Target, antibiotic biosynthesis monooxygenase from Hyphomicrobiales: MIYVVATLTIKPGSLEALRAPAAACIAETLKEKGCIAYELHQSLSDPEKLVFVEKWETREDLTAHSKQPHLAVWRDASAPHLVSRAIEIVHADKVEEF

Starting antibody Fv, numbered sequentially along each chain: VH: QVQLKESGPGLVAPSQSLSITCTVSGFRLGFYYFNWVRQPPGKGLEWLGMIYDLGDTDYNSALKSRLSISKDNSKSQVFLKMNSLHTDDTARYYCARIYNLSPAYWGQGTTLTVSS VL: DIQMTQSPASLSASVGETVTITCRASGNVGNYFAWYQQKQGKSPQLLVYYASNLADGVPSRFSGSGSGTQYSLKINSLQPEDFGSYYCQHMGPGHWTFGGGTKLEIK

Modelled complex:
């Protein structure tokens, strides 16, 4: 089980330019083999902080995702609006559900 | 403004190695994907490979054993290395930044001649 | 890997004519398809992306069309600056393939 936390800091006023490209990327990503969850969130305390929270069955599924054309489309649309990007890939040993 | 410039050795002997540097300006290298493409004299375009924004690479399967693509985000540089050169590797070598899933922003290219 | 068959390999035409260049893919490539113009001694320039969208600054006399395995570039009312080489390209996960090219010469 792989979790991904991708934190994006965007330029002020950029969110509206990103909504449609993000939605398109999410829709295509949810069709990929091994994609369990793929969502973009905005921080309540910092409107310029966005976080992708992702869940993948295998590390190999995530690698295949990184090469998808729809992700390249998202990267092109988002790159002019980014100040910074930090991506964490978490190899979960155990997941407890409540 | 988006700019890409290739620089390389110009002339190398067979069996030696090539190193070409693509220096970029006007954008943050680490946010984009890049292609390497070559064109032998009087011939068509040949895709060599690409580097993704996070550093993963893909290569032309016919050339994969001889190619290495890397980058240094802090220097705004993308690198192409090719080992075991043949005279057939004589070509103009281009780097290109991907836009709309297409190599849209091209350098002017640099010519490599492989000759004794 | 997808193979691209571009035709014709060369084409002679007069200013004011309309020409069509085609590419056939060995498998379904979807919309991840582009066309390039290369003038002699110059770098390639993107003409069409996503099969049918004109790149910025490209004249409206250029148009791309197609889907699945067959794609075309049409140039209406050729101008002197349109002569040169044209390439199609497919972009897939982990592989990117150019067609063999079409040399368009003035008749």

All structures and binding outcomes here were computed rather than measured.

## Variant 1

With heavy R28E + F31N, the binder was predicted to bind about as readily as before. Heavy R28 had hydrogen-bonded to the backbone of target V83, whereas E28 made no lasting contact. Heavy F31 had rested against target L82 and R85, and N31 hydrogen-bonded to R85 instead. New contacts from heavy Y33, D56 and Y99 may have offset the losses. The starting design remained the incumbent.

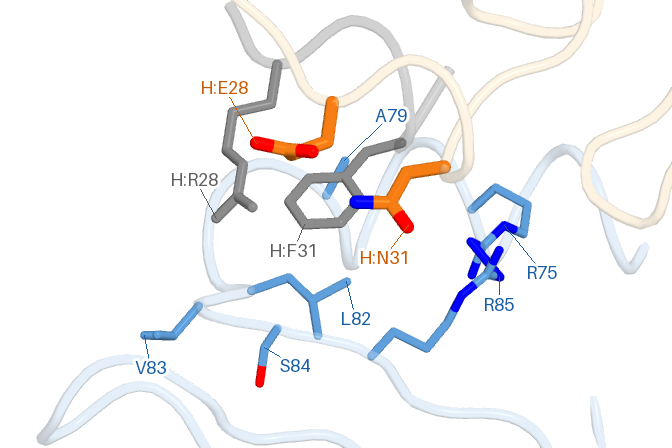
Heavy R28E + F31N near target L82, V83 and R85, with old side chains in gray, new ones in orange and target residues in blue. Here and below, any dashes link polar atoms that lie close in one sampled model; the description keeps to bonds found in a majority of the models.

## Variant 2

Heavy D58E + Y99L was computed to be roughly neutral for binding. The longer acid at heavy 58 preserved both the packing and the salt bridge with target K67, and heavy 99 only grazed target D76 as either tyrosine or leucine. Neither mutation was kept.

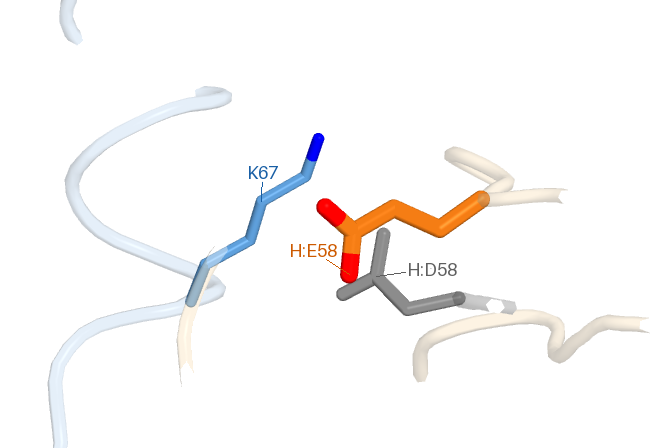
Heavy D58E beside target K67.

## Variant 3

Given heavy F31Y + I98F, the binder was expected to bind better. Heavy Y31 still lay against target L82, though in this model no longer against R85. Heavy I98 had only brushed target D76, while the larger F98 reached target A72 on a helix. The added nonpolar contact may have helped, but neither mutation was tested alone. This variant became the incumbent.

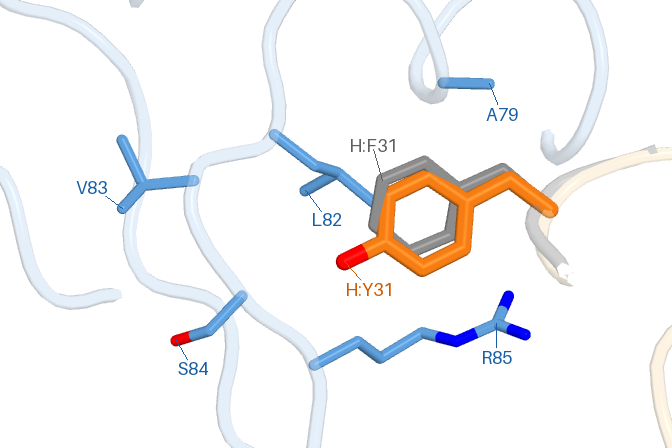
Heavy F31Y near target A79, L82 and R85.

## Variant 4

For heavy Y99Q + light W96F, the predicted strength of binding grew. Heavy 99 stayed at the margin of target D76, and light 96 had no stable target contact before or after. A hydrogen bond appeared between heavy D56 and target S66, so the benefit may have been indirect. Both mutations were carried forward.

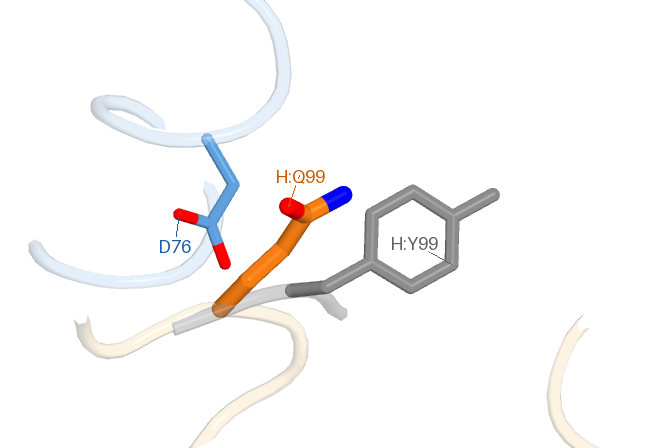
Heavy Y99Q beside target D76.

## Variant 5

Carrying heavy F34I + heavy S102G + light M91V, the binder was modelled as binding more readily. Neither heavy position engaged the target before or after, and shortening light M91 removed its contact with target P69. Heavy Q99 settled against target D76, while heavy L101 lost target A72. These contacts did not readily explain the gain. All three mutations entered the incumbent.

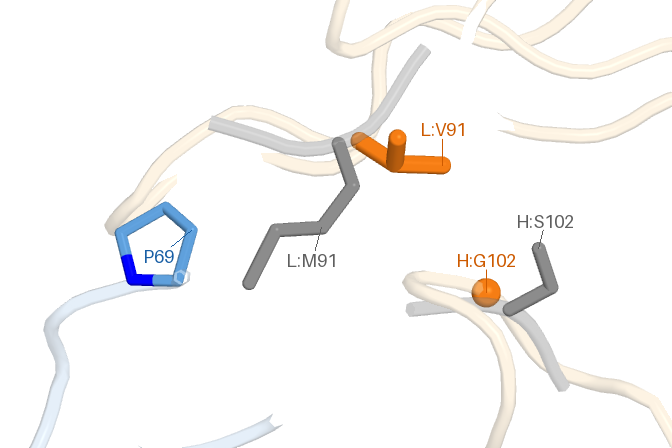
Light M91V + heavy S102G, shown with target P69.

## Variant 6

Heavy Y31S + Y52T was predicted to be strongly unfavorable for binding. In the incumbent, heavy Y31 covered target A79, L82 and R85, and heavy Y52 lay along target K67. The variant could not be placed reliably on the target. Small hydroxyl side chains probably could not replace the surface of two aromatic rings, and the incumbent stood.

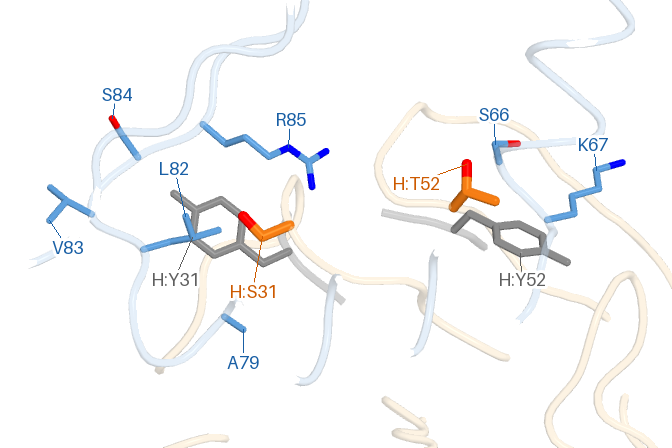
Heavy Y31S + Y52T, shown with target K67, A79, L82 and R85.

## Variant 7

If given heavy D53M + D58E, the binder was expected to bind far worse. Heavy D53 had formed salt bridges with target R75 and R85, and heavy D58 with target K67. No dependable pose emerged for the variant. Since D58E had been tolerated in variant 2, the likelier cause was uncharged methionine facing the two arginines. The pair was dropped.

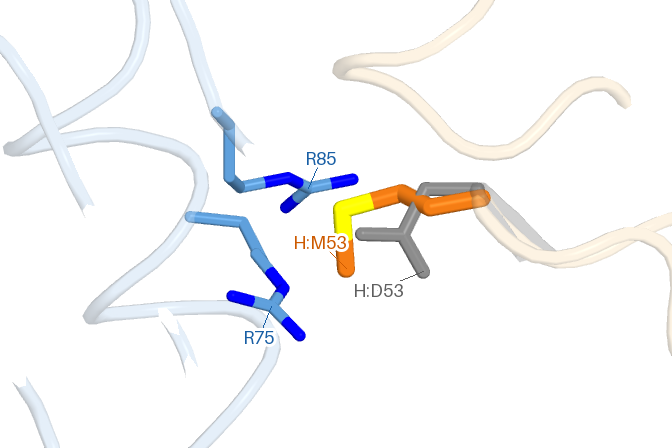
Heavy D53M overlaid on the incumbent's pose, with target R75 and R85.

## Variant 8

For heavy Y31F + F98I, the computed strength of binding shrank sharply. This reversed the mutations of variant 3. Heavy F31 held target L82 and R85 but not A79, and heavy I98 lost the faint contacts of F98 with target A72 and D76. Heavy D53 and L54 also stopped packing against target R75 and I87, and heavy D56 lost its bond to target S66. The Y31/F98 pair thus seemed to support the wider interface, and it stayed.

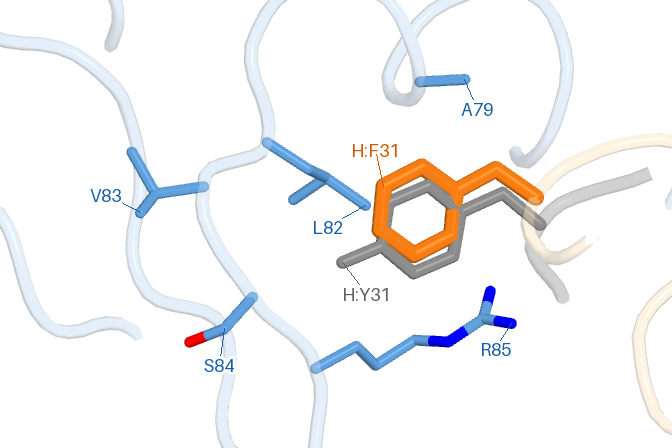
Heavy Y31F near target A79, L82 and R85.

## Variant 9

With heavy G30D + D53Y, the binder was predicted to bind much less readily. Heavy Y53 lay against target S66, L71 and R75 but gave up both salt bridges of D53. Heavy D30 formed its own salt bridge with target R85, and its backbone hydrogen bond moved from R85 to R75. Heavy Y31 and Y33 gained contacts, while those to target V83 and I87 disappeared. The new contacts apparently could not replace an acid set between both arginines. The incumbent was retained.

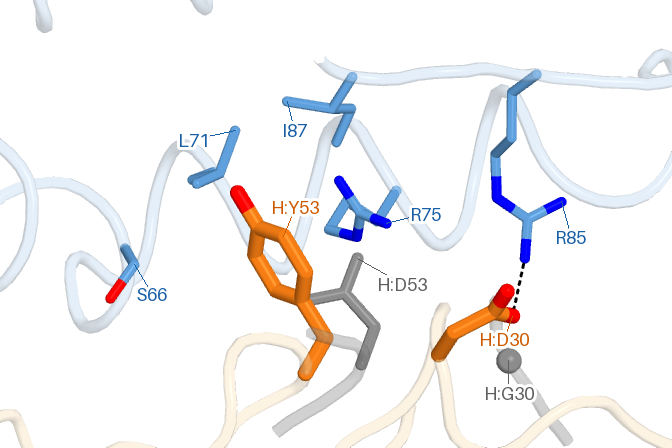
Heavy G30D + D53Y among target S66, L71, R75, R85 and I87.

## Variant 10

Heavy Y31L + D58R was computed to be highly unfavorable for binding. Leucine removed the ring that had covered target A79, L82 and R85, and arginine put a positive charge where heavy D58 had paired with target K67. Repulsion was plausible, but there was no trustworthy pose and the two effects could not be separated. Neither mutation was adopted.

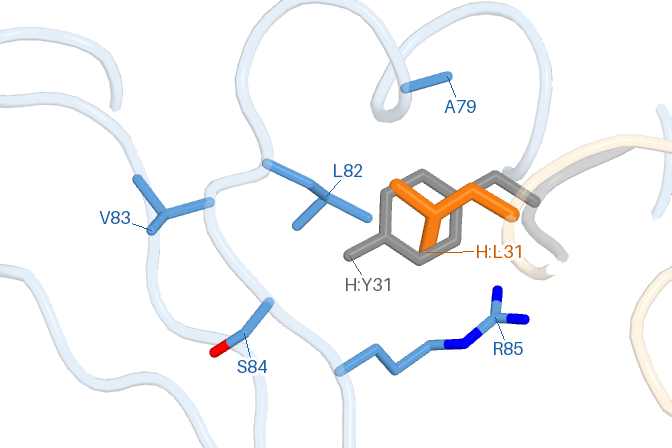
Heavy Y31L, shown with target A79, L82 and R85.

## Variant 11

Given heavy G30E + light G94A, the binder was expected to bind better. Heavy 30 kept its backbone hydrogen bond to target R85, and light 94 still made no lasting contact, so the contacts left the gain unexplained. Replacing two glycines may have stiffened the loops, or the added acid may have suited the target's arginines. This variant became the incumbent.

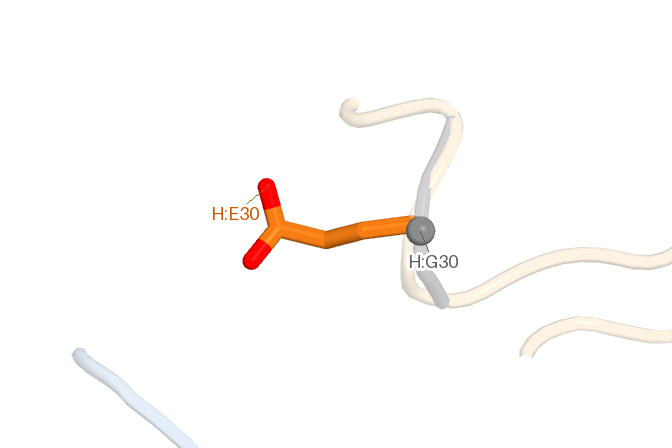
Heavy G30E, with no target residue close enough to be drawn.

## Variant 12

For heavy Y32N + T57I + L101N, the modelled strength of binding fell steeply. Heavy N32 lost the tyrosine's contact with target A79, while heavy 57 kept its backbone hydrogen bond to target K67. Heavy L101 had rested on target P69 and V73; N101 stayed on P69 and hydrogen-bonded to its backbone, but left V73. Heavy D53 and Q99 also lost packing against target R75 and D76. The lost packing probably outweighed the new contacts, and the variant was set aside.

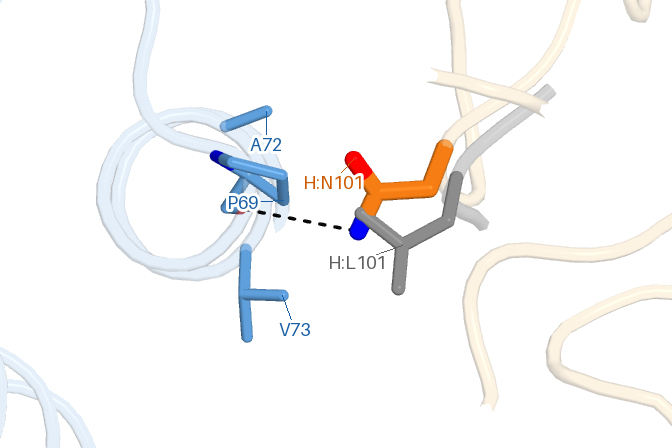
Heavy L101N near target P69, A72 and V73.

## Variant 13

Carrying heavy Y32G + T57I, the binder was predicted to bind less readily. Again heavy 32 lost target A79, heavy Q99 lost its packing against target D76, and the backbone bond from heavy 57 to target K67 survived. The milder decline hinted that L101N had added to the cost in variant 12, although heavy 32 also differed. The incumbent was unchanged.

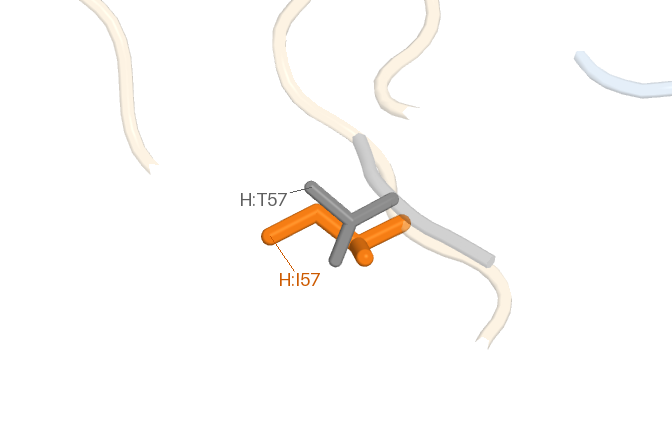
Heavy T57I, with no target residue near enough to be shown.

## Variant 14

Heavy D53G + L101W was predicted to be very unfavorable for binding. Glycine removed the acid that bridged target R75 and R85, and tryptophan may have been too bulky for the leucine's place on target P69 and V73. No reliable pose was available to check this, and losing the acid alone might have sufficed. Both mutations were discarded.

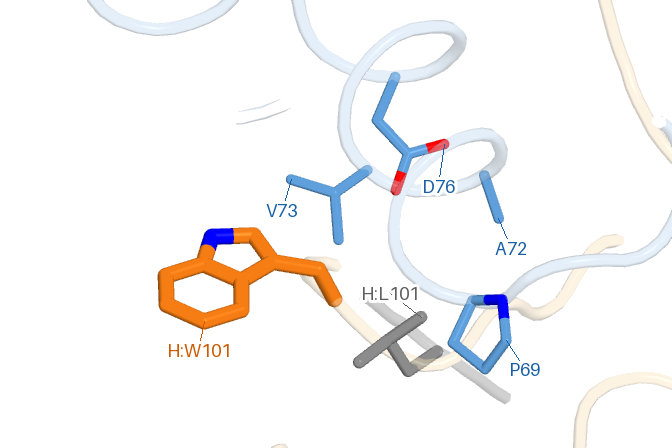
Heavy L101W overlaid on the incumbent's pose, with target P69, A72, V73 and D76.

## Variant 15

If given heavy Y31D + D56K, the binder was expected to bind far worse. Aspartate put a small charged group where heavy Y31 had covered target L82 and R85. Lysine replaced the hydrogen-bond partner of target S66 and may have been repelled by neighboring K67. Either could have contributed, as the complex could not be modelled with confidence. The incumbent stood.

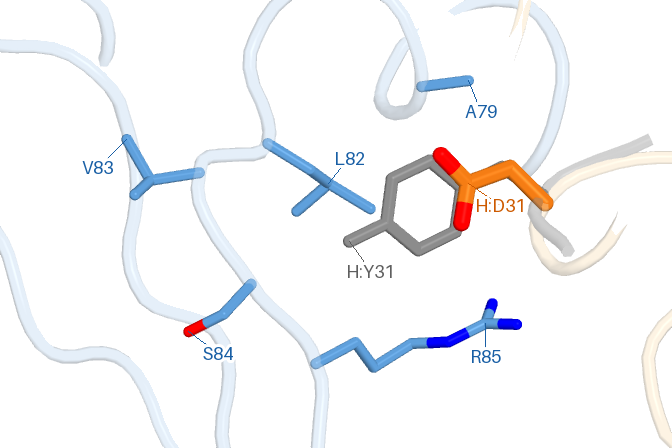
Heavy Y31D overlaid on the incumbent's pose, with target A79, L82 and R85.

## Final design and target preferences

The best design was variant 11, which had a confidently modelled interface and was predicted to bind far better than the start. It carried heavy G30E + F31Y + F34I + I98F + Y99Q + S102G and light M91V + G94A + W96F.

Final sequence: VH: QVQLKESGPGLVAPSQSLSITCTVSGFRLEYYYINWVRQPPGKGLEWLGMIYDLGDTDYNSALKSRLSISKDNSKSQVFLKMNSLHTDDTARYYCARFQNLGPAYWGQGTTLTVSS VL: DIQMTQSPASLSASVGETVTITCRASGNVGNYFAWYQQKQGKSPQLLVYYASNLADGVPSRFSGSGSGTQYSLKINSLQPEDFGSYYCQHVGPAHFTFGGGTKLEIK

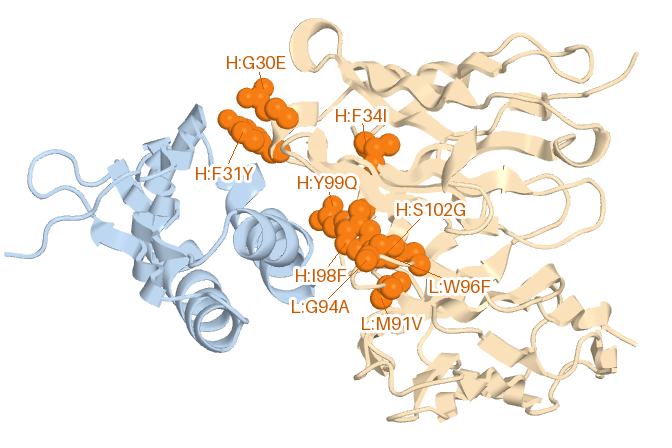
The final complex, with the target in pale blue, the binder in pale orange and side chains that differ from the start as orange spheres.

The predictions favored acids facing the target's basic residues: heavy D53 between target R75 and R85, and aspartate or glutamate at heavy 58 against target K67. Around these they favored aromatic and nonpolar packing, with heavy Y31 on target L82 and R85, heavy Y32 on target A79, heavy Y52 on target K67, and heavy L101 on target P69 and V73. Heavy Y31 with F98 was preferred in both directions of exchange, though only ever tested as a pair. Heavy Y33 and L54 also packed against the target but were never varied.

The changes to avoid, all seen in combinations, were removing the acid at heavy 53, placing positive charge at heavy 56 or 58, stripping the rings from heavy 32 or 52, and making heavy 101 polar or much larger. Losing the ring at heavy 31 also accompanied large predicted losses, except for asparagine in the starting background. Several gains came with mutations that made little or no target contact, so the predictions also favored exploring loop positions beside the interface while preserving its salt bridges.